# Designing a minibinder for a Kordiimonadales PAS domain-containing protein

The target is a PAS domain-containing protein from Kordiimonadales.

Target sequence: MPKNLTFRPLDTSSLSVPRRRLWDLWHKHDGAPDLLDILAADKAFAAKCMIFSFEEGNLSASFVGANIKEREATASGLPKDFIEVYVESHRDFIRQMFARMAATPCGSVGFVERRVVSGQTPVRSRYLCLPIVEADKPVTRFVSVDNGVTYAKAADIPAEKALPTGFTRLTDVSLVRVP

Starting binder sequence: SETREEILQKKADAKVTLKRKLKLAPKVVKDMADSGDGYTPKELGNTYDLLRTNLVERHQGFVKRQNKKLE

Computed backbone of the complex, before any changes:
């Protein structure tokens, strides 16, 4: 087990508006919100959301909010398997994280970092990801929301090898218990 | 453990929820069309199809799992 996958309490009173909105929506729908619930909430919130499946080590998106599309799109569009957006050396961590979130079940919080332009600071966004928990069904689907884009601090600019241009990584990931 | 009556009530409630959400789905897609966010007709159609498929498939799976409890 990687040491960096530990549980931390989620202080819901300190969550940013988008992450607080997702947390509340998730509870309102007993852990199983659907795409309609997200789209009916409001357009700014839905633009920051994603729904995806994790099965056999692959991430299949069924919904990608407009802000996430802008961040993750390449000249070739969005990948069919979203595991491919992640730095190759990071992909086993991503698979282990989702496998653990599905099995517990639990959520996660952390930062999404992407280098869009070679030699520049990565874009950075805080996220909340929650399992979609349906009665008597194994967890395979997740809903996530991103806070909005900020830039990494200049002192924290990763080397190109650690975060190549066109790739994404997750940092400061903590697991979040759900009721 | 759930009683037979509780299982049947959950199925009835799920049917009511499905009907309500199926009525709501076209309104949500219309709001997307009117939003000014530049959704194309293809994107709107795909979203509507995804909404309906998602609702029906989730409901069918739920009903199947409840029926198995009654065997």

All structures and binding effects described here are computed predictions, and none has been measured.

## 1. What does serine in place of the binder's Ala25 do?

Predicted binding is reduced. Ala25, in the first helix, only grazes target Leu36, and serine makes no lasting contact. The binder shifts, and its Val28 loses target Leu36 and Leu39. A hydroxyl may be unwelcome beside this nonpolar patch.

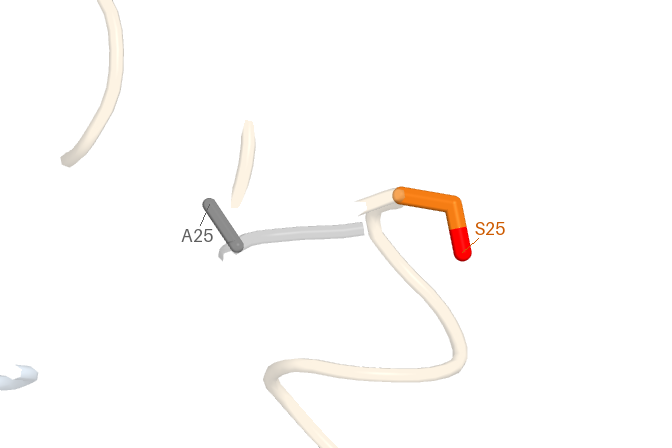
Serine in place of binder Ala25, with the old binder overlaid on the new pose, the old side chain gray, the new one orange and no target residue (blue in other close-ups) near enough to draw. Throughout, dashed lines are the polar contacts of just the one model drawn; some don't hold up in repeat predictions, and the text doesn't count them.

## 2. How does the binder fare with leucine in place of Thr47 and arginine in place of Gly61?

Predicted affinity rises, and this variant becomes the running best. Both positions are in the second helix. Thr47 only brushed target Leu39, whereas leucine packs against target Leu35. Gly61 had no stable contact, while arginine forms a salt bridge with target Glu134, despite the nearby positive charge of target Lys137. Either mutation, or both, could explain the gain.

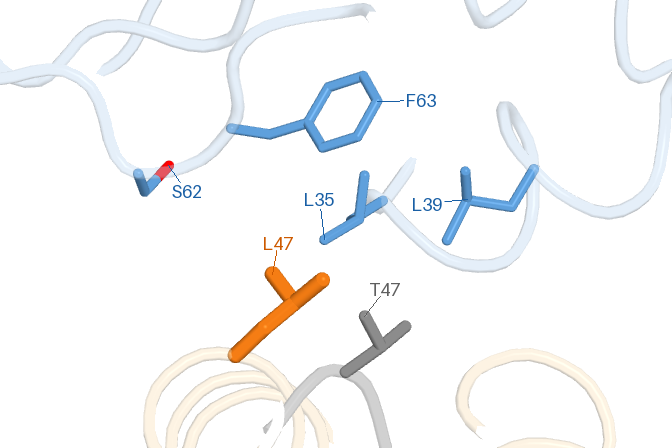
Leucine in place of binder Thr47, with target Leu35, Leu39, Ser62 and Phe63.

## 3. What happens with lysine in place of the binder's Tyr39?

This variant is expected to be a much weaker binder. From the loop between the helices, Tyr39 hydrogen-bonds to the backbone of target Val64 and Ala66 and rests against target Lys69. Lysine keeps only a slight touch on Val64, so losing those contacts is the likely cost.

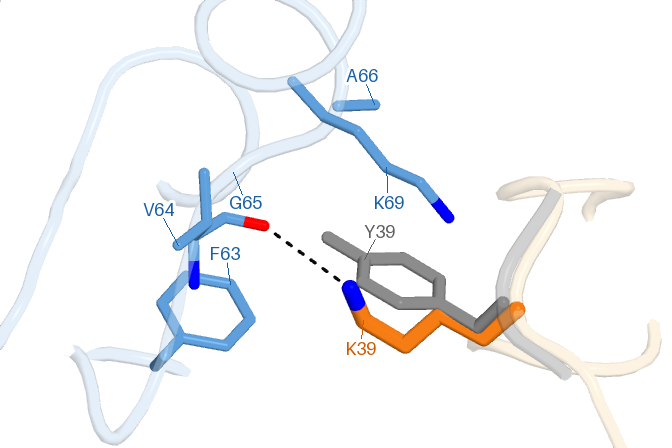
Lysine in place of binder Tyr39, with target Phe63, Val64, Gly65, Ala66 and Lys69.

## 4. What is the effect of phenylalanine in place of the binder's Val28?

The mutation is expected to enhance affinity and joins the running best. Valine, in the first helix, packed against target Leu36 and Leu39, while the ring covers Leu39 and Ala40. Binder Met32 and Leu47 trade their earlier contacts for target Phe63. The larger side chain probably fills this hydrophobic surface better.

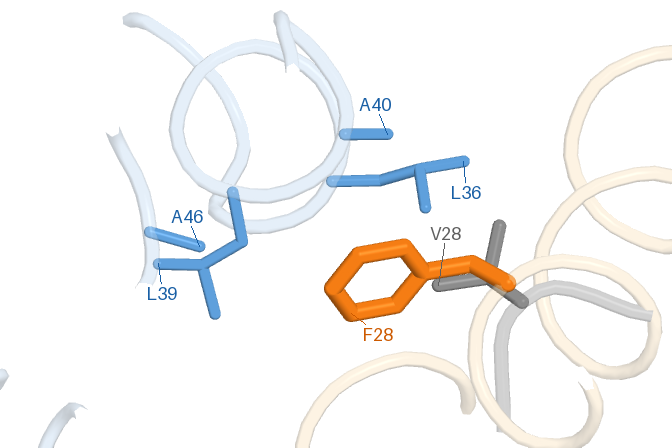
Phenylalanine in place of binder Val28, with target Leu36, Leu39, Ala40 and Ala46.

## 5. How does the binder respond to phenylalanine in place of Leu51 and asparagine in place of Leu55?

Predicted affinity falls sharply. In the running best, these second-helix leucines lie against the target, Leu51 on Leu35 and Leu36, and Leu55 on Asp34. The variant cannot be placed reliably, and this pairing alone does not show which mutation is responsible.

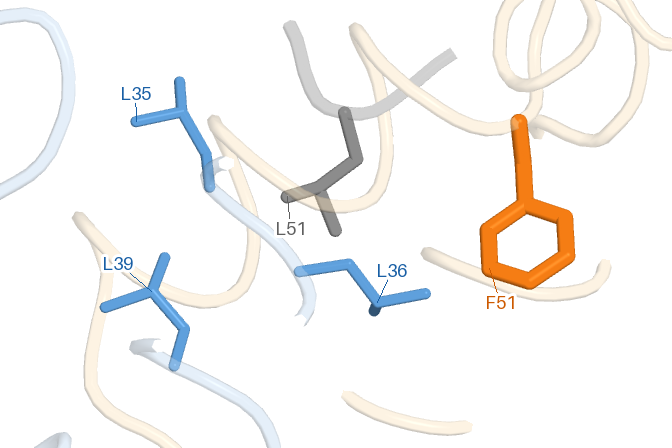
Phenylalanine in place of binder Leu51, overlaid on the earlier design's pose, with target Leu35, Leu36 and Leu39.

## 6. What does isoleucine in place of the binder's Lys21 change?

Predicted binding is greatly reduced. This first-helix lysine forms salt bridges with target Asp34 and Asp37 and packs against target Leu36. Isoleucine cannot pair with the acids and hardly reaches Leu36, which probably explains the drop. Binder Arg58 also loses its salt bridge to target Glu134.

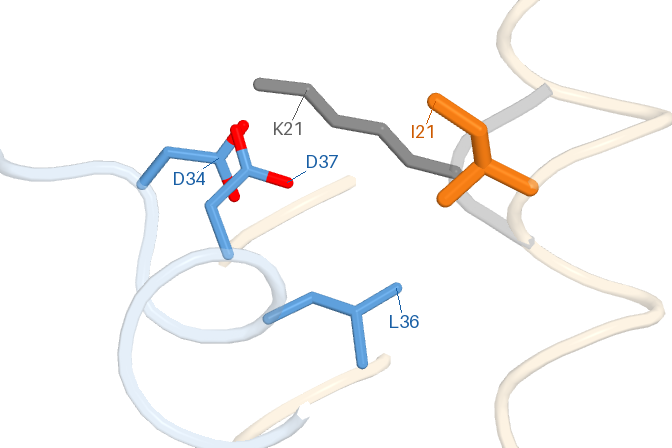
Isoleucine in place of binder Lys21, with target Asp34, Leu36 and Asp37.

## 7. What follows from glutamate in place of Tyr39 and lysine in place of Arg58 in the binder?

A large fall in affinity is predicted, and the model finds no convincing binding arrangement. Tyr39 had gripped the target backbone at Val64 and Ala66. Arg58, in the second helix, had bridged to target Glu134 and hydrogen-bonded to the backbone of target Ala32. Glutamate lacks the ring and lysine offers fewer hydrogen-bond donors, but their effects cannot be separated.

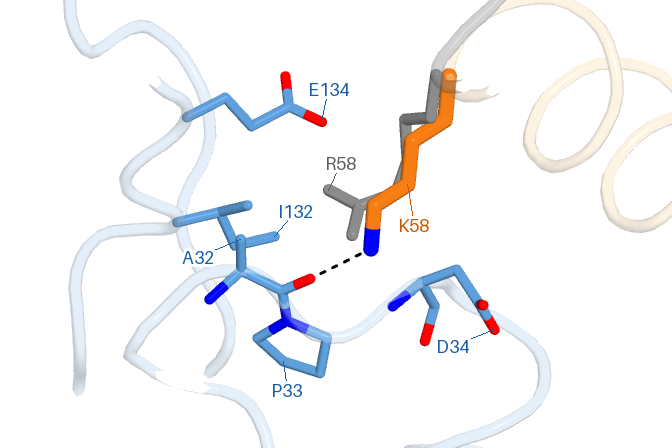
Lysine in place of binder Arg58, with target Ala32, Pro33, Asp34, Ile132 and Glu134.

## 8. How does the binder do with glutamate in place of Ser35 and glycine in place of Leu51?

It is expected to bind far more weakly, and its position on the target becomes uncertain. Ser35, in the first helix, only skimmed target Lys43, while Leu51 packed against target Leu35 and Leu36. Glycine removes that nonpolar side chain and can destabilize a helix, although the glutamate may also contribute.

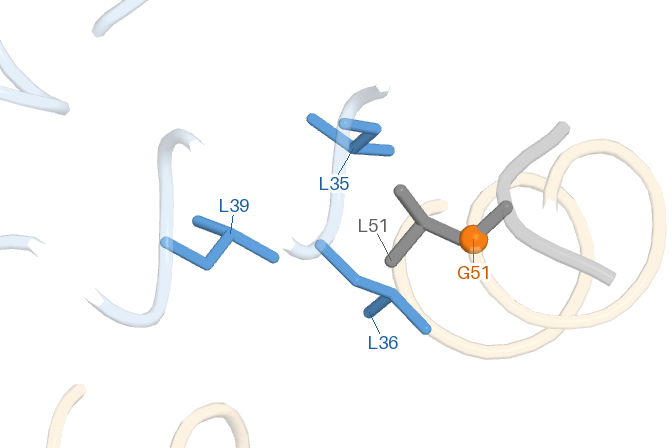
Glycine in place of binder Leu51, with target Leu35, Leu36 and Leu39.

## 9. What comes of isoleucine in place of the binder's Leu47?

Predicted affinity falls. Leucine packs against target Phe63, whereas isoleucine makes only glancing contact with target Leu35, Ser62 and Phe63. Binder Leu50 and Leu51 also lose Leu35. Branching close to the backbone, as in the original threonine, may fit this spot poorly.

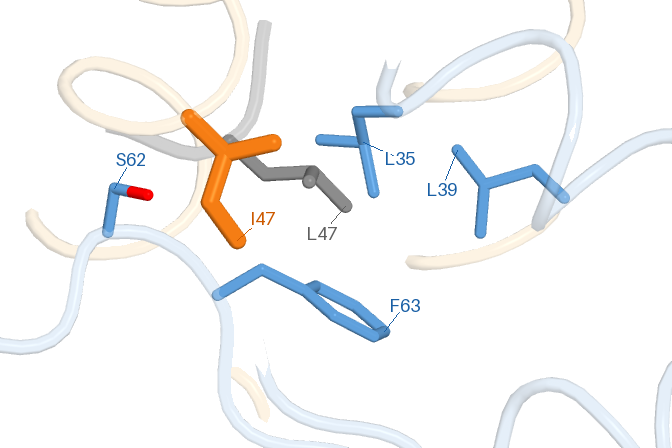
Isoleucine in place of binder Leu47, with target Leu35, Leu39, Ser62 and Phe63.

## 10. What does valine in place of the binder's Ala25 do?

Predicted binding is essentially unchanged, so alanine stays. Valine turns a light touch on target Leu36 into packing. There seems to be room for a slightly larger nonpolar group, but the added contact brings no clear benefit.

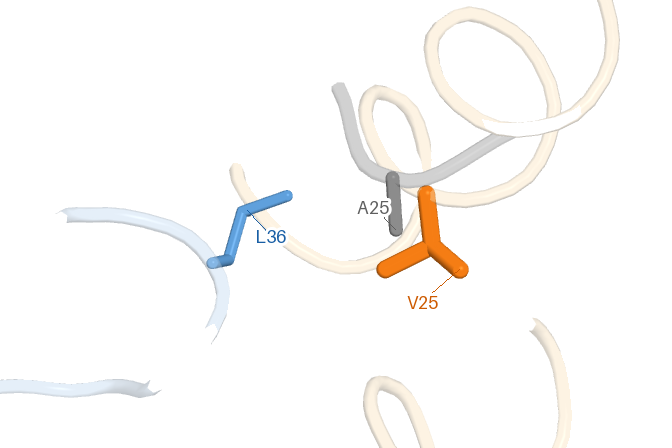
Valine in place of binder Ala25, with target Leu36.

## 11. What happens with lysine in place of the binder's Asn54?

This mutation is expected to reduce affinity substantially. Asn54, in the second helix, packs against target Leu35 and hydrogen-bonds to its backbone. Lysine loses both contacts and brings a positive charge near target Lys137, so repulsion probably adds to the loss.

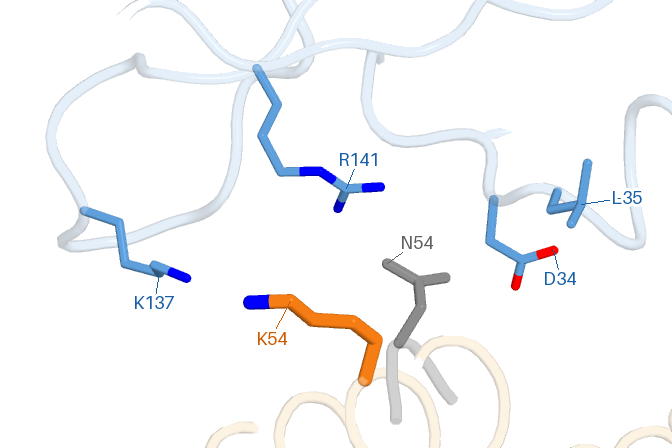
Lysine in place of binder Asn54, with target Asp34, Leu35, Lys137 and Arg141.

## 12. What is the effect of tyrosine in place of the binder's Phe28?

The variant is expected to be a weaker binder. Tyrosine keeps target Leu39 and Ala40 and adds Leu36, but binder Asn54 loses its hydrogen bond to target Leu35, and binder Tyr39 no longer packs against target Ala66. The hydroxyl may sit awkwardly on this nonpolar surface and disturb the wider fit.

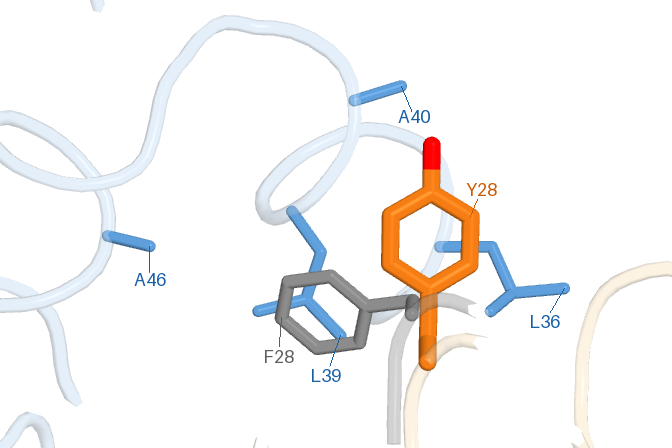
Tyrosine in place of binder Phe28, with target Leu36, Leu39, Ala40 and Ala46.

## 13. What does serine in place of Ala25 do in the binder that now carries Phe28, Leu47 and Arg61?

Predicted affinity drops steeply. Both side chains merely graze target Leu36, so the local contacts do not explain the size of the loss. Farther away, binder Tyr39 loses target Ala66 and binder Leu50 loses target Leu35. Serine's polarity or its lower tendency to form helices may be involved.

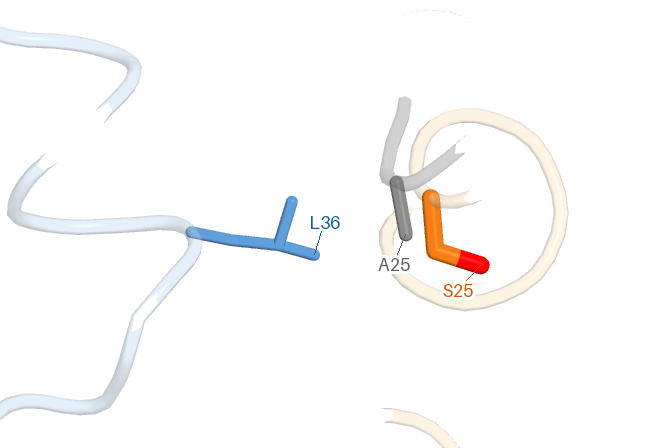
Serine in place of binder Ala25, with target Leu36.

## 14. What does aspartate in place of the binder's Asn54 change?

Predicted binding is improved, making this variant the running best. Aspartate keeps asparagine's packing and backbone hydrogen bond with target Leu35 and adds a salt bridge to target Arg141. That pairing apparently outweighs repulsion from target Asp34 and Glu134, and it fits the poor result with lysine here.

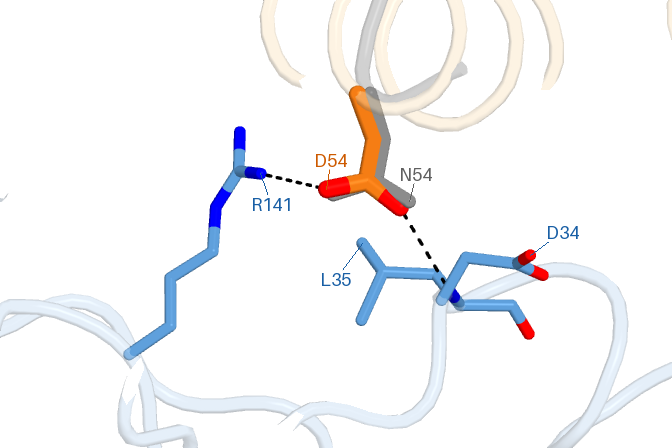
Aspartate in place of binder Asn54, with target Asp34, Leu35 and Arg141.

## 15. How does the binder fare with asparagine in place of Leu55 on its own?

Predicted binding is severely reduced, with no trustworthy placement on the target. Leucine had rested against target Asp34, a modest contact for so large an effect, so it may also support the binder's fold. This mutation could account for the result of variant 5, leaving the effect of phenylalanine at position 51 unknown.

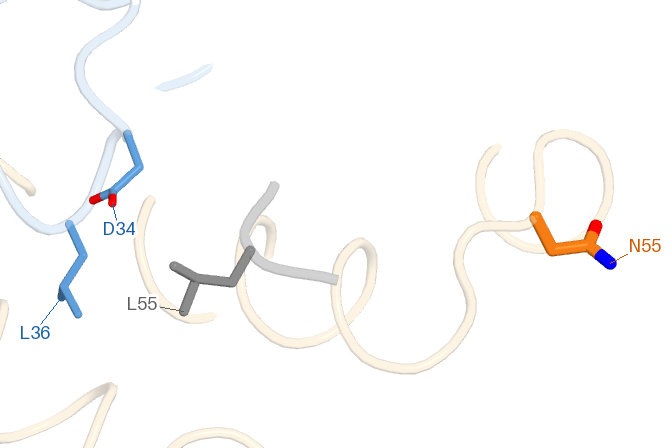
Asparagine in place of binder Leu55, overlaid on the earlier design's pose, with target Asp34 and Leu36.

## 16. What comes of arginine in place of the binder's Lys21?

The mutation is expected to reduce affinity. Arginine keeps the salt bridges to target Asp34 and Asp37 and the packing against target Leu36, so its own contacts do not explain the decline. Binder Leu55 loses Asp34, perhaps because the bulkier charged group alters the fit.

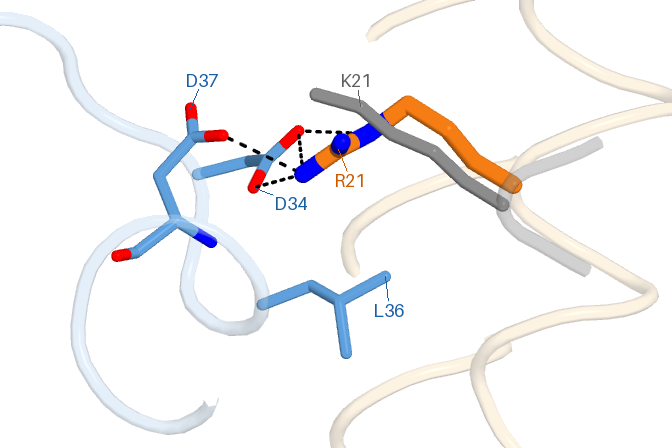
Arginine in place of binder Lys21, with target Asp34, Leu36 and Asp37.

## Which design is best overall?

Variant 14 is, carrying phenylalanine in place of Val28, leucine in place of Thr47, aspartate in place of Asn54 and arginine in place of Gly61. Its interface is modelled with confidence, and its predicted binding is much stronger than that of the starting binder.

Final binder sequence: SETREEILQKKADAKVTLKRKLKLAPKFVKDMADSGDGYTPKELGNLYDLLRTDLVERHQRFVKRQNKKLE

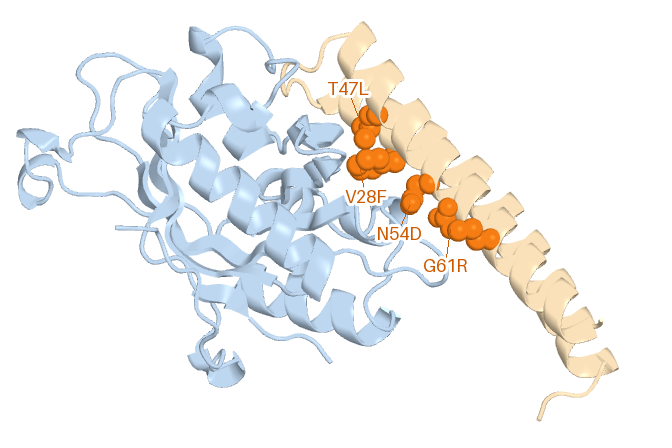
The final complex, with the target pale blue, the binder pale orange and the side chains that differ from the start as orange spheres.

## What does this target want from a binder?

The predictions favor nonpolar cover for target Leu35, Leu36, Leu39, Ala40 and Phe63. The binder supplies it with Phe28, Met32 and leucines at 47, 50 and 51, with Leu55 alongside on target Asp34. Binder position 25 does best with alanine or valine.

Around this core, they favor matched charges and backbone hydrogen bonds. Binder Lys21 pairs with target Asp34 and Asp37, and binder Asp54 pairs with target Arg141 while bonding to the backbone of target Leu35. Binder Tyr39 holds the backbone of target Val64 and Ala66. Binder arginines 58, 61 and 65 meet target Glu134 and Asp136, though none was tested alone.

In the binder, the predictions argue against serine at 25, asparagine at 55, lysine at 39 or 54 and isoleucine at 21. Even close substitutes lower predicted affinity: arginine at 21, tyrosine at 28 and isoleucine at 47. Shape appears to matter here as well as charge and hydrophobicity.